Scientist: The starting design is a nanobody against a bacterial XRE family transcriptional regulator, both numbered sequentially.

Target: MIRIPSNRTPPHPGEMLLEEFLIPMNLTQRDLADAIHVPYQHINGIVNGRCNITPSTALRLPKFFGMSADFWMNVQVRWDSFYEILDKN

Nanobody: QVQLQESGGGLVQSGGSLRLSCAASRNISDFNFMGWYRQAPGNQRELVASIISNGRTNYVDSVKGRFTISRDIAENTVYLQMNSLNPEDTAVYYCKGGMPSGGEYFSYWGKGTQVTVSS

Predicted starting complex, target first:
């Protein structure tokens, strides 16, 4: 079941990454980009909502944060599914 | 239900030490993130120290070298050892646990414990 937040919008993967991981852990976007071997601009694009999390990035994040491998794809799917439902009749 | 309960706060003289405990109602290895935050009157709640599931710790600059976060998985407890306390450390200290599940991130907060450092 897809769970709708109190503001009726699931967080974008970038909002999730920034607000629930980077900020609480006092990590910069550059620290993350370096740690998972992706360009800084890719992380920045995700955080600012300009880019989706790709499968490649979604597989790298769990190793850095110590979490399940499917989490970030699920975050992206919840975002995409919510806006697909809202955009259709 | 996930519950977090802080203890160990109190009144202490400047230069003293306190050890805060955060007891969880479930296995703390289920949390990706455990952290200590504090809120002084008139301020926003701010991060103090954190530990993630792989054991990596982080501290804000103002407490580095004075505070140590640790965990005891067998006791389902996260600790904050606070040394060399000064009046600027006076605040309510909160424990936070972050639990990712199914593409959602659930945050749980304790009710807080008061730490007061007298000059």
């Amino acid at each position: 079941m897809i769970r709708i937040p109190s503001n009726r919008t699931p967080p974008h993967p970038g909002e999730m990454l920034l607000e629930e991981f980077l900020i609480p852990m006092n990590l910069t976007q550059r620290d993350l980009a370096d740690a998972i071997h992706v360009p800084y601009q890719h992380i920045n694009g995700i955080v600012n909502g300009r880019c989706n999390i790709t499968p490649s990035t979604a597989l790298r994040l769990p190793k850095f944060f110590g979490m399940s491998a499917d989490f970030w794809m699920n975050v992206q799917v919840r975002w995409d599914s919510f806006y697909e439902i809202l955009d259709k009749n | 239900q996930v519950q977090l309960q802080e203890s160990g706060g109190g009144l202490v003289q400047s230069g003293g030490s306190l050890r805060l405990s955060c007891a969880a109602s479930r296995n703390i290895s289920d949390f990706n993130f455990m952290g200590w935050y504090r809120q002084a009157p008139g301020n926003q709640r701010e991060l103090v120290a954190s530990i993630i599931s792989n054991g990596r710790t982080n501290y804000v600059d103002s407490v580095k070298g004075r505070f140590t976060i640790s965990r005891d998985i067998a006791e389902n407890t996260v600790y904050l050892q606070m040394n060399s306390l000064n009046p600027e450390d006076t605040a309510v200290y909160y424990c936070k646990g972050g639990m990712p599940s199914g593409g959602e991130y659930f945050s749980y907060w304790g009710k807080g414990t008061q730490v007061t450092v007298s000059s």

How does it sit?

Colleague: Binder Phe33 and Ile52 cover target Met25, while Asn32, Ser53 and Asn54 hydrogen-bond to the target backbone from Phe64 to Gly66. In CDR3, Pro100 and Tyr105 meet target Phe71, and Glu104 pairs with target Arg78. Nothing here has been made or assayed; structures and outcomes alike are computed.

Scientist: Does swapping in Asn54Ala and Glu104Asp make it bind less or more avidly?

Colleague: Less avidly, by prediction, with no reliable pose. Alanine cannot make Asn54's side-chain bond to target Phe64, and the shorter aspartate may not reach target Arg78. Either could matter.

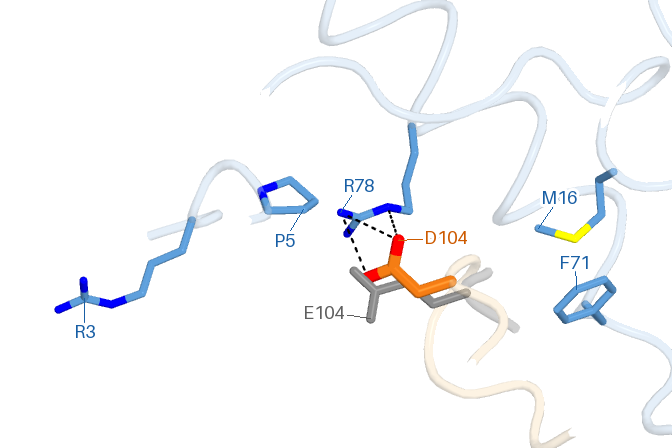
Glu104Asp near target Arg78, with the old side chain gray, the new orange and the target blue. In every panel, a dashed line is a polar contact in that particular model; some don't hold up in repeat predictions, and the text doesn't count them.

Scientist: Is the Asn32Val, Gly102Tyr design a stronger binder?

Colleague: Yes, predicted stronger, and it becomes the incumbent. In CDR1, Val32 trades a hydrogen bond to target Phe65 for nonpolar contact with target Phe21 and Met67. Position 102, previously marginal, bonds through its backbone to target Arg78. The swaps share the credit.

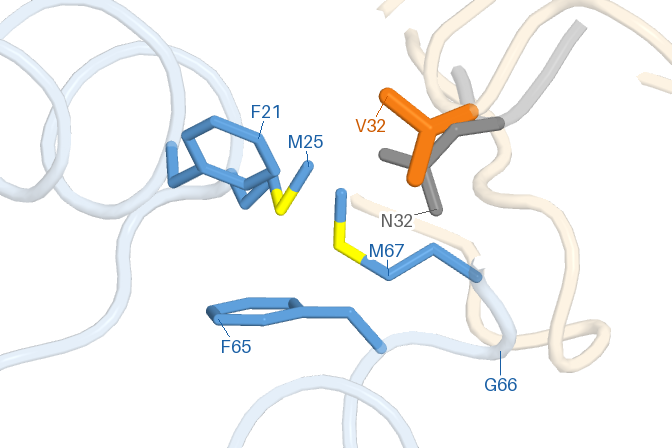
Asn32Val beside target Phe21, Phe65 and Met67.

Scientist: Could Ser107Val give a tighter hold?

Colleague: No, the predicted hold stays similar, so Ser107 remains. Both side chains only graze target Glu20. Contacts gained elsewhere, including binder Lys96's salt bridge to Glu20, bring no clear benefit.

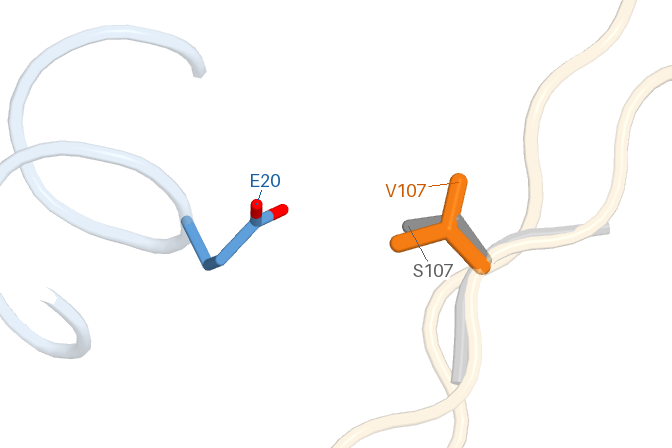
Ser107Val near target Glu20.

Scientist: With Ser53Glu and Ser101Asn, is binding less or more avid?

Colleague: Far less avid, the prediction says, and no dependable pose emerges. Ser53 bonds to the backbone of target Phe65 and Gly66, where a long, charged glutamate may fit poorly. Ser101 only brushes target Phe71, but its swap could contribute.

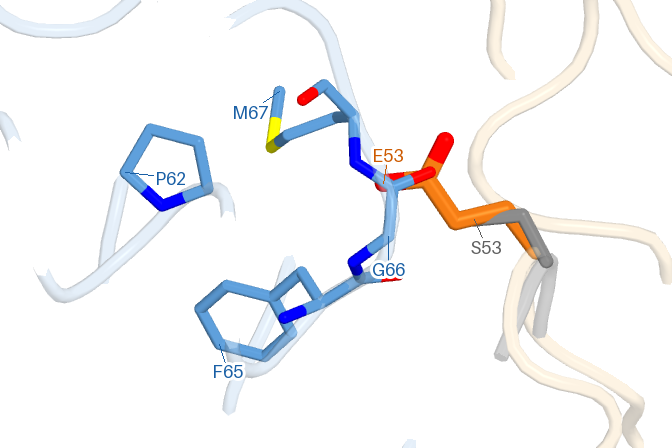
Ser53Glu, overlaid on the earlier pose, near target Phe65 and Gly66.

Scientist: Is Gly103Ala stronger than the incumbent?

Colleague: Yes, far stronger in the prediction, and it takes over. Glycine hardly touches the target, whereas alanine nestles against the helix bearing target Asn74, Val75 and Arg78. Binder Tyr102 now also rests on Asn74 and bonds to it through its backbone. The methyl probably fills a gap and may steady CDR3.

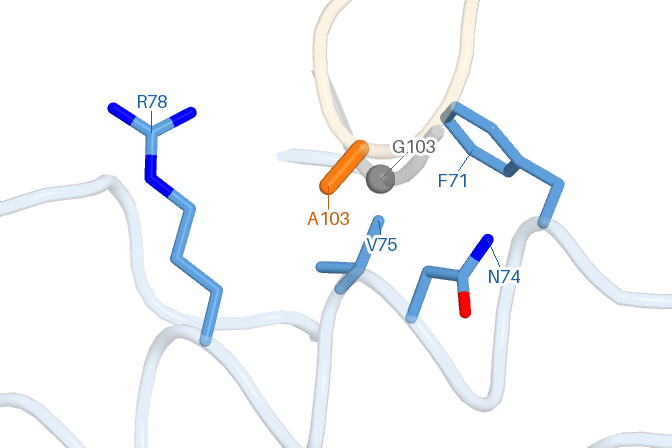
Gly103Ala against target Asn74, Val75 and Arg78.

Scientist: Could Tyr108Arg tighten the hold?

Colleague: No, a far looser hold is predicted, without a trustworthy pose. Tyr108 only skims target Met1, so its contacts don't explain this. Perhaps the ring supports CDR3.

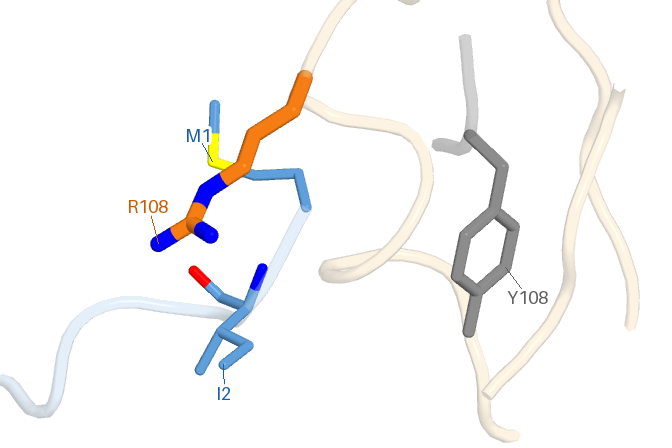
Tyr108Arg, overlaid on the earlier pose, near target Met1 and Ile2.

Scientist: Do Ile52Thr and Ser53Asn in CDR2 lower or raise avidity?

Colleague: They lower predicted binding. Thr52 keeps target Met25 but loses Phe65, and Asn53 bonds to target Gly66 but no longer Phe65. Binder Asn54 and Asn58 also lose packing, suggesting the loop sits less snugly.

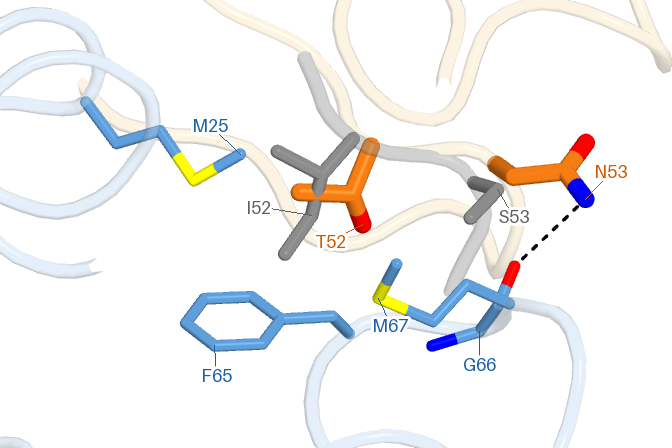
Ile52Thr and Ser53Asn near target Met25, Phe65 and Gly66.

Scientist: Is Ser53Asn with Asn54Ala a stronger design?

Colleague: No, it is predicted to be far weaker. Asn53 still bonds to target Phe65 and Gly66, but Ala54 gives up the bond to target Phe64 and most contact with Phe65. That loss is a plausible cause, though this pair cannot establish it.

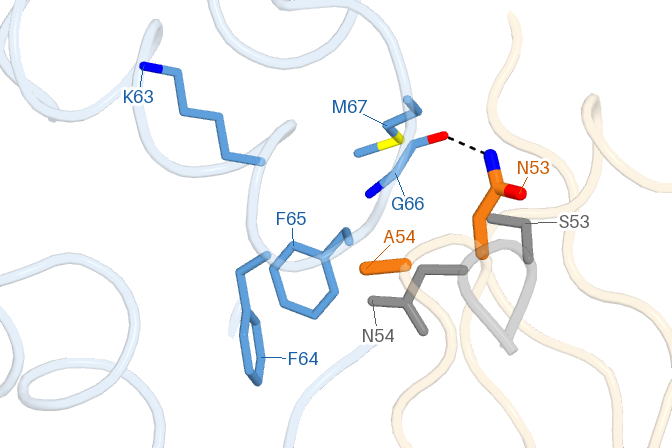
Ser53Asn and Asn54Ala along target Phe64, Phe65 and Gly66.

Scientist: Could Phe33Ile with Ser53Asn hold tighter?

Colleague: No, the computed hold is far looser, and the placement is uncertain. Phe33's ring covers target Pro24 and Met25, and Ser53 engages the target backbone. Disturbing both may unseat the binder.

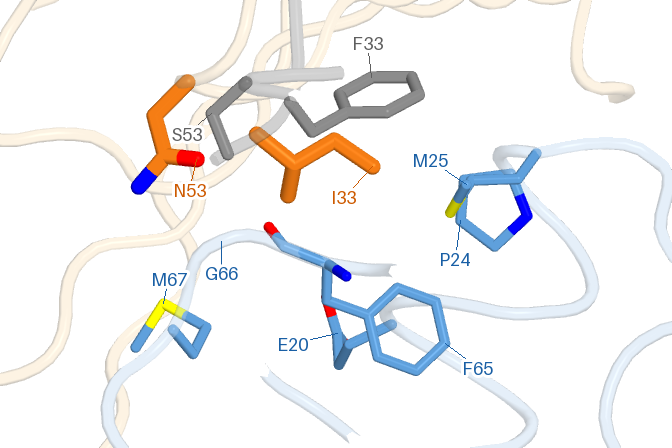
Phe33Ile and Ser53Asn near target Pro24, Met25, Phe65 and Gly66.

Scientist: Do Asn54Thr and Tyr102Gly bind less or more avidly than the incumbent?

Colleague: Less avidly, as modelled. Threonine is polar but shorter than asparagine, and misses the bond to target Phe64. Gly102 loses both packing and hydrogen bonding with target Asn74. Their effects cannot be separated here.

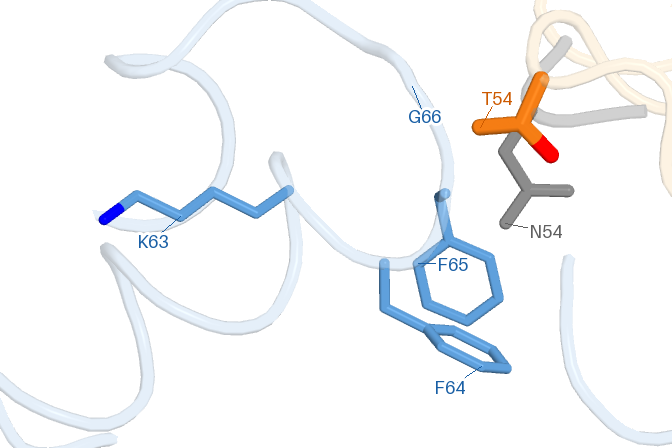
Asn54Thr near target Phe64 and Phe65.

Scientist: Is the Ser50Ile, Ser107Asp design stronger?

Colleague: No, far weaker by prediction. Ile50 reaches target Met25, which serine scarcely meets, but binder Asn54 and Asn58 lose packing. Asp107 also puts a negative charge beside target Glu20. Crowding, repulsion or both may be responsible.

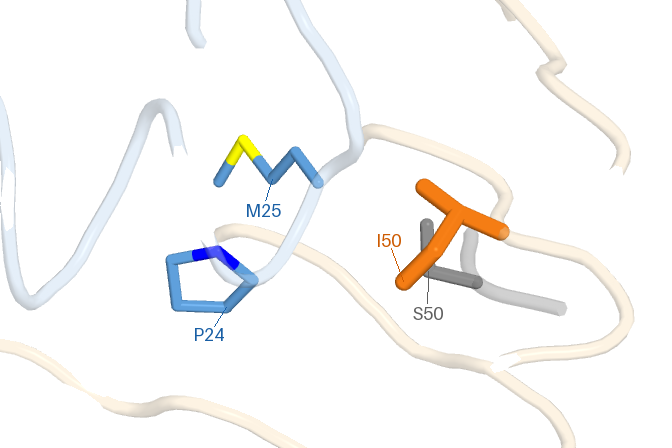
Ser50Ile beside target Pro24 and Met25.

Scientist: Could Asn54Ala alone tighten the hold?

Colleague: No, the expected hold is far looser. Ala54 touches target Phe65 and makes a backbone bond to it, but the bond to target Phe64 is gone. Threonine loses that too, so asparagine's amide appears important.

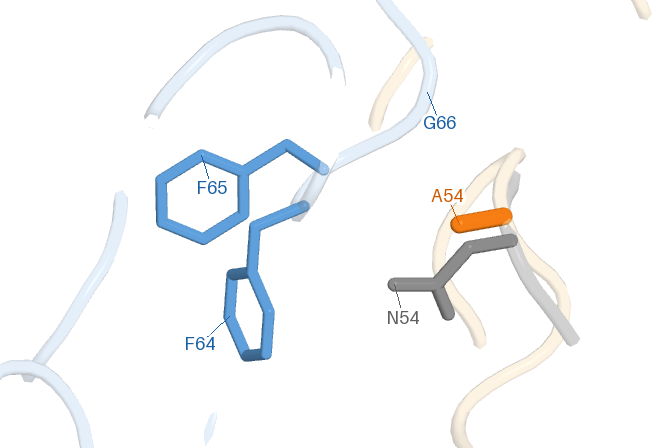
Asn54Ala beside target Phe64, Phe65 and Gly66.

Scientist: Does Ile52Thr alone bind less or more avidly?

Colleague: Less avidly, in the prediction. Target Met25 stays in contact, but binder positions 52 and 54 both stop packing against target Phe65. A hydroxyl probably suits this greasy patch poorly.

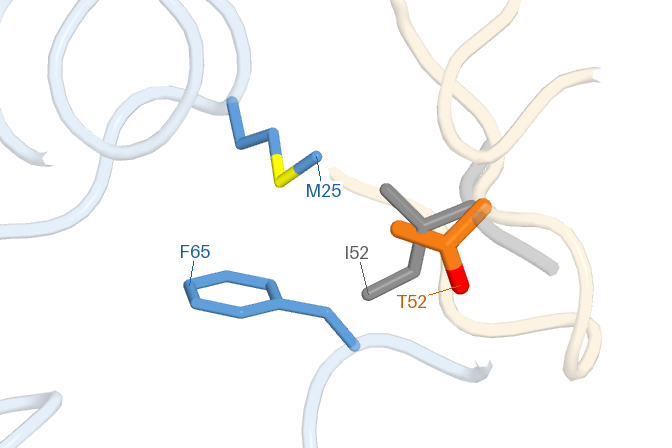
Ile52Thr near target Met25 and Phe65.

Scientist: Is Phe33Ile with Glu104Phe stronger?

Colleague: No, predicted weaker. Ile33 still meets target Pro24 and Met25, while Phe104 lies against target Arg78 in place of the salt bridge. Binder Leu47 and Ser50 gain contact with Pro24, but Asn54 slips off target Phe65 and Ala103 off target Val75.

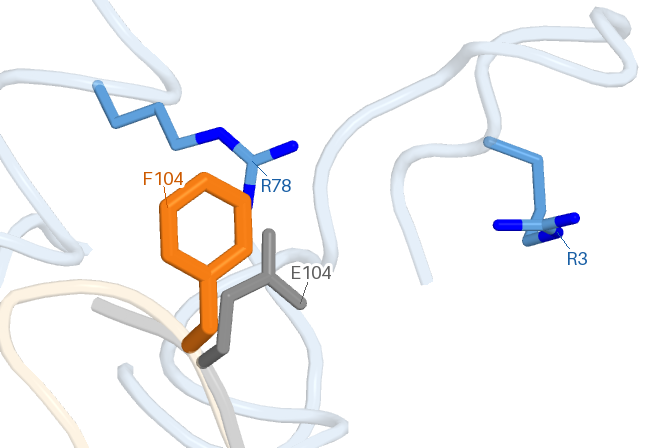
Glu104Phe near target Arg3 and Arg78.

Scientist: Could Phe33Ile by itself hold tighter?

Colleague: No, the modelled hold is far looser. Ile33 keeps target Met25 but loses Pro24, and binder Asn54 again leaves target Phe65. The broad ring seems to seat the binder better than a branched chain. Since the preceding design suffers less, Phe104 may partly compensate.

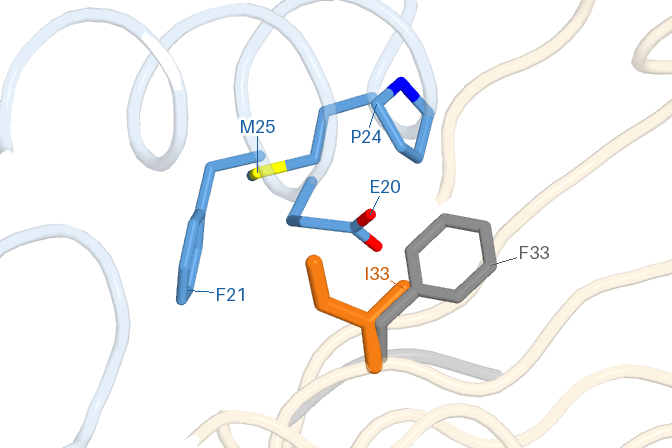
Phe33Ile near target Pro24 and Met25.

Scientist: Are Ile52Val and Tyr59Trp less or more avid together?

Colleague: About equally avid by prediction, so the incumbent stays. Trp59 loses Tyr59's backbone bond to target Asn26, and Val52 keeps target Met25 but not Phe65. Threonine has valine's shape and loses Phe65 too, so polarity may explain its penalty, although Trp59 clouds the comparison.

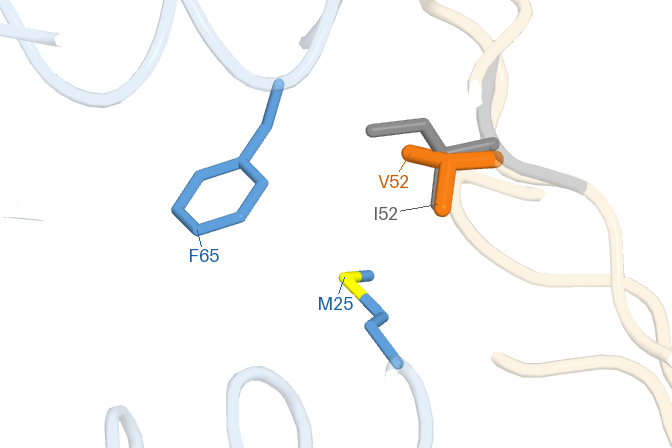
Ile52Val near target Met25 and Phe65.

Scientist: Which design is best overall?

Colleague: The one carrying Asn32Val, Gly102Tyr and Gly103Ala. It is predicted to bind far better than the start, with moderate confidence in its interface.

Its sequence: QVQLQESGGGLVQSGGSLRLSCAASRNISDFVFMGWYRQAPGNQRELVASIISNGRTNYVDSVKGRFTISRDIAENTVYLQMNSLNPEDTAVYYCKGGMPSYAEYFSYWGKGTQVTVSS

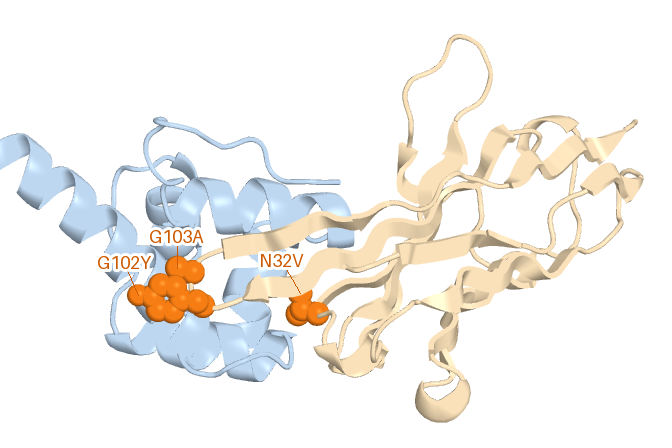
The final complex, with the target pale blue, the binder pale orange and changed side chains as orange spheres.

Scientist: What does this target want from a binder?

Colleague: The predictions favor nonpolar cover for target Phe21, Pro24, Met25, Phe65 and Met67, supplied by binder Val32, an aromatic ring at 33 and an aliphatic side chain at 52. Along the target backbone from Phe64 to Gly66, they favor asparagine at 54 and probably a small serine at 53, though that position only changes alongside others.

In CDR3, they favor alanine at 103, with Tyr102 beside it on target Asn74. Glu104 pairs with target Arg78, although that charge is not shown to be essential. Pro100 and Tyr105 contribute packing throughout but are never varied.

They argue against isoleucine at 33, threonine at 52, shorter side chains at 54 and arginine at 108. Less certainly, they discourage combining bulk at 50 with a negative charge facing target Glu20.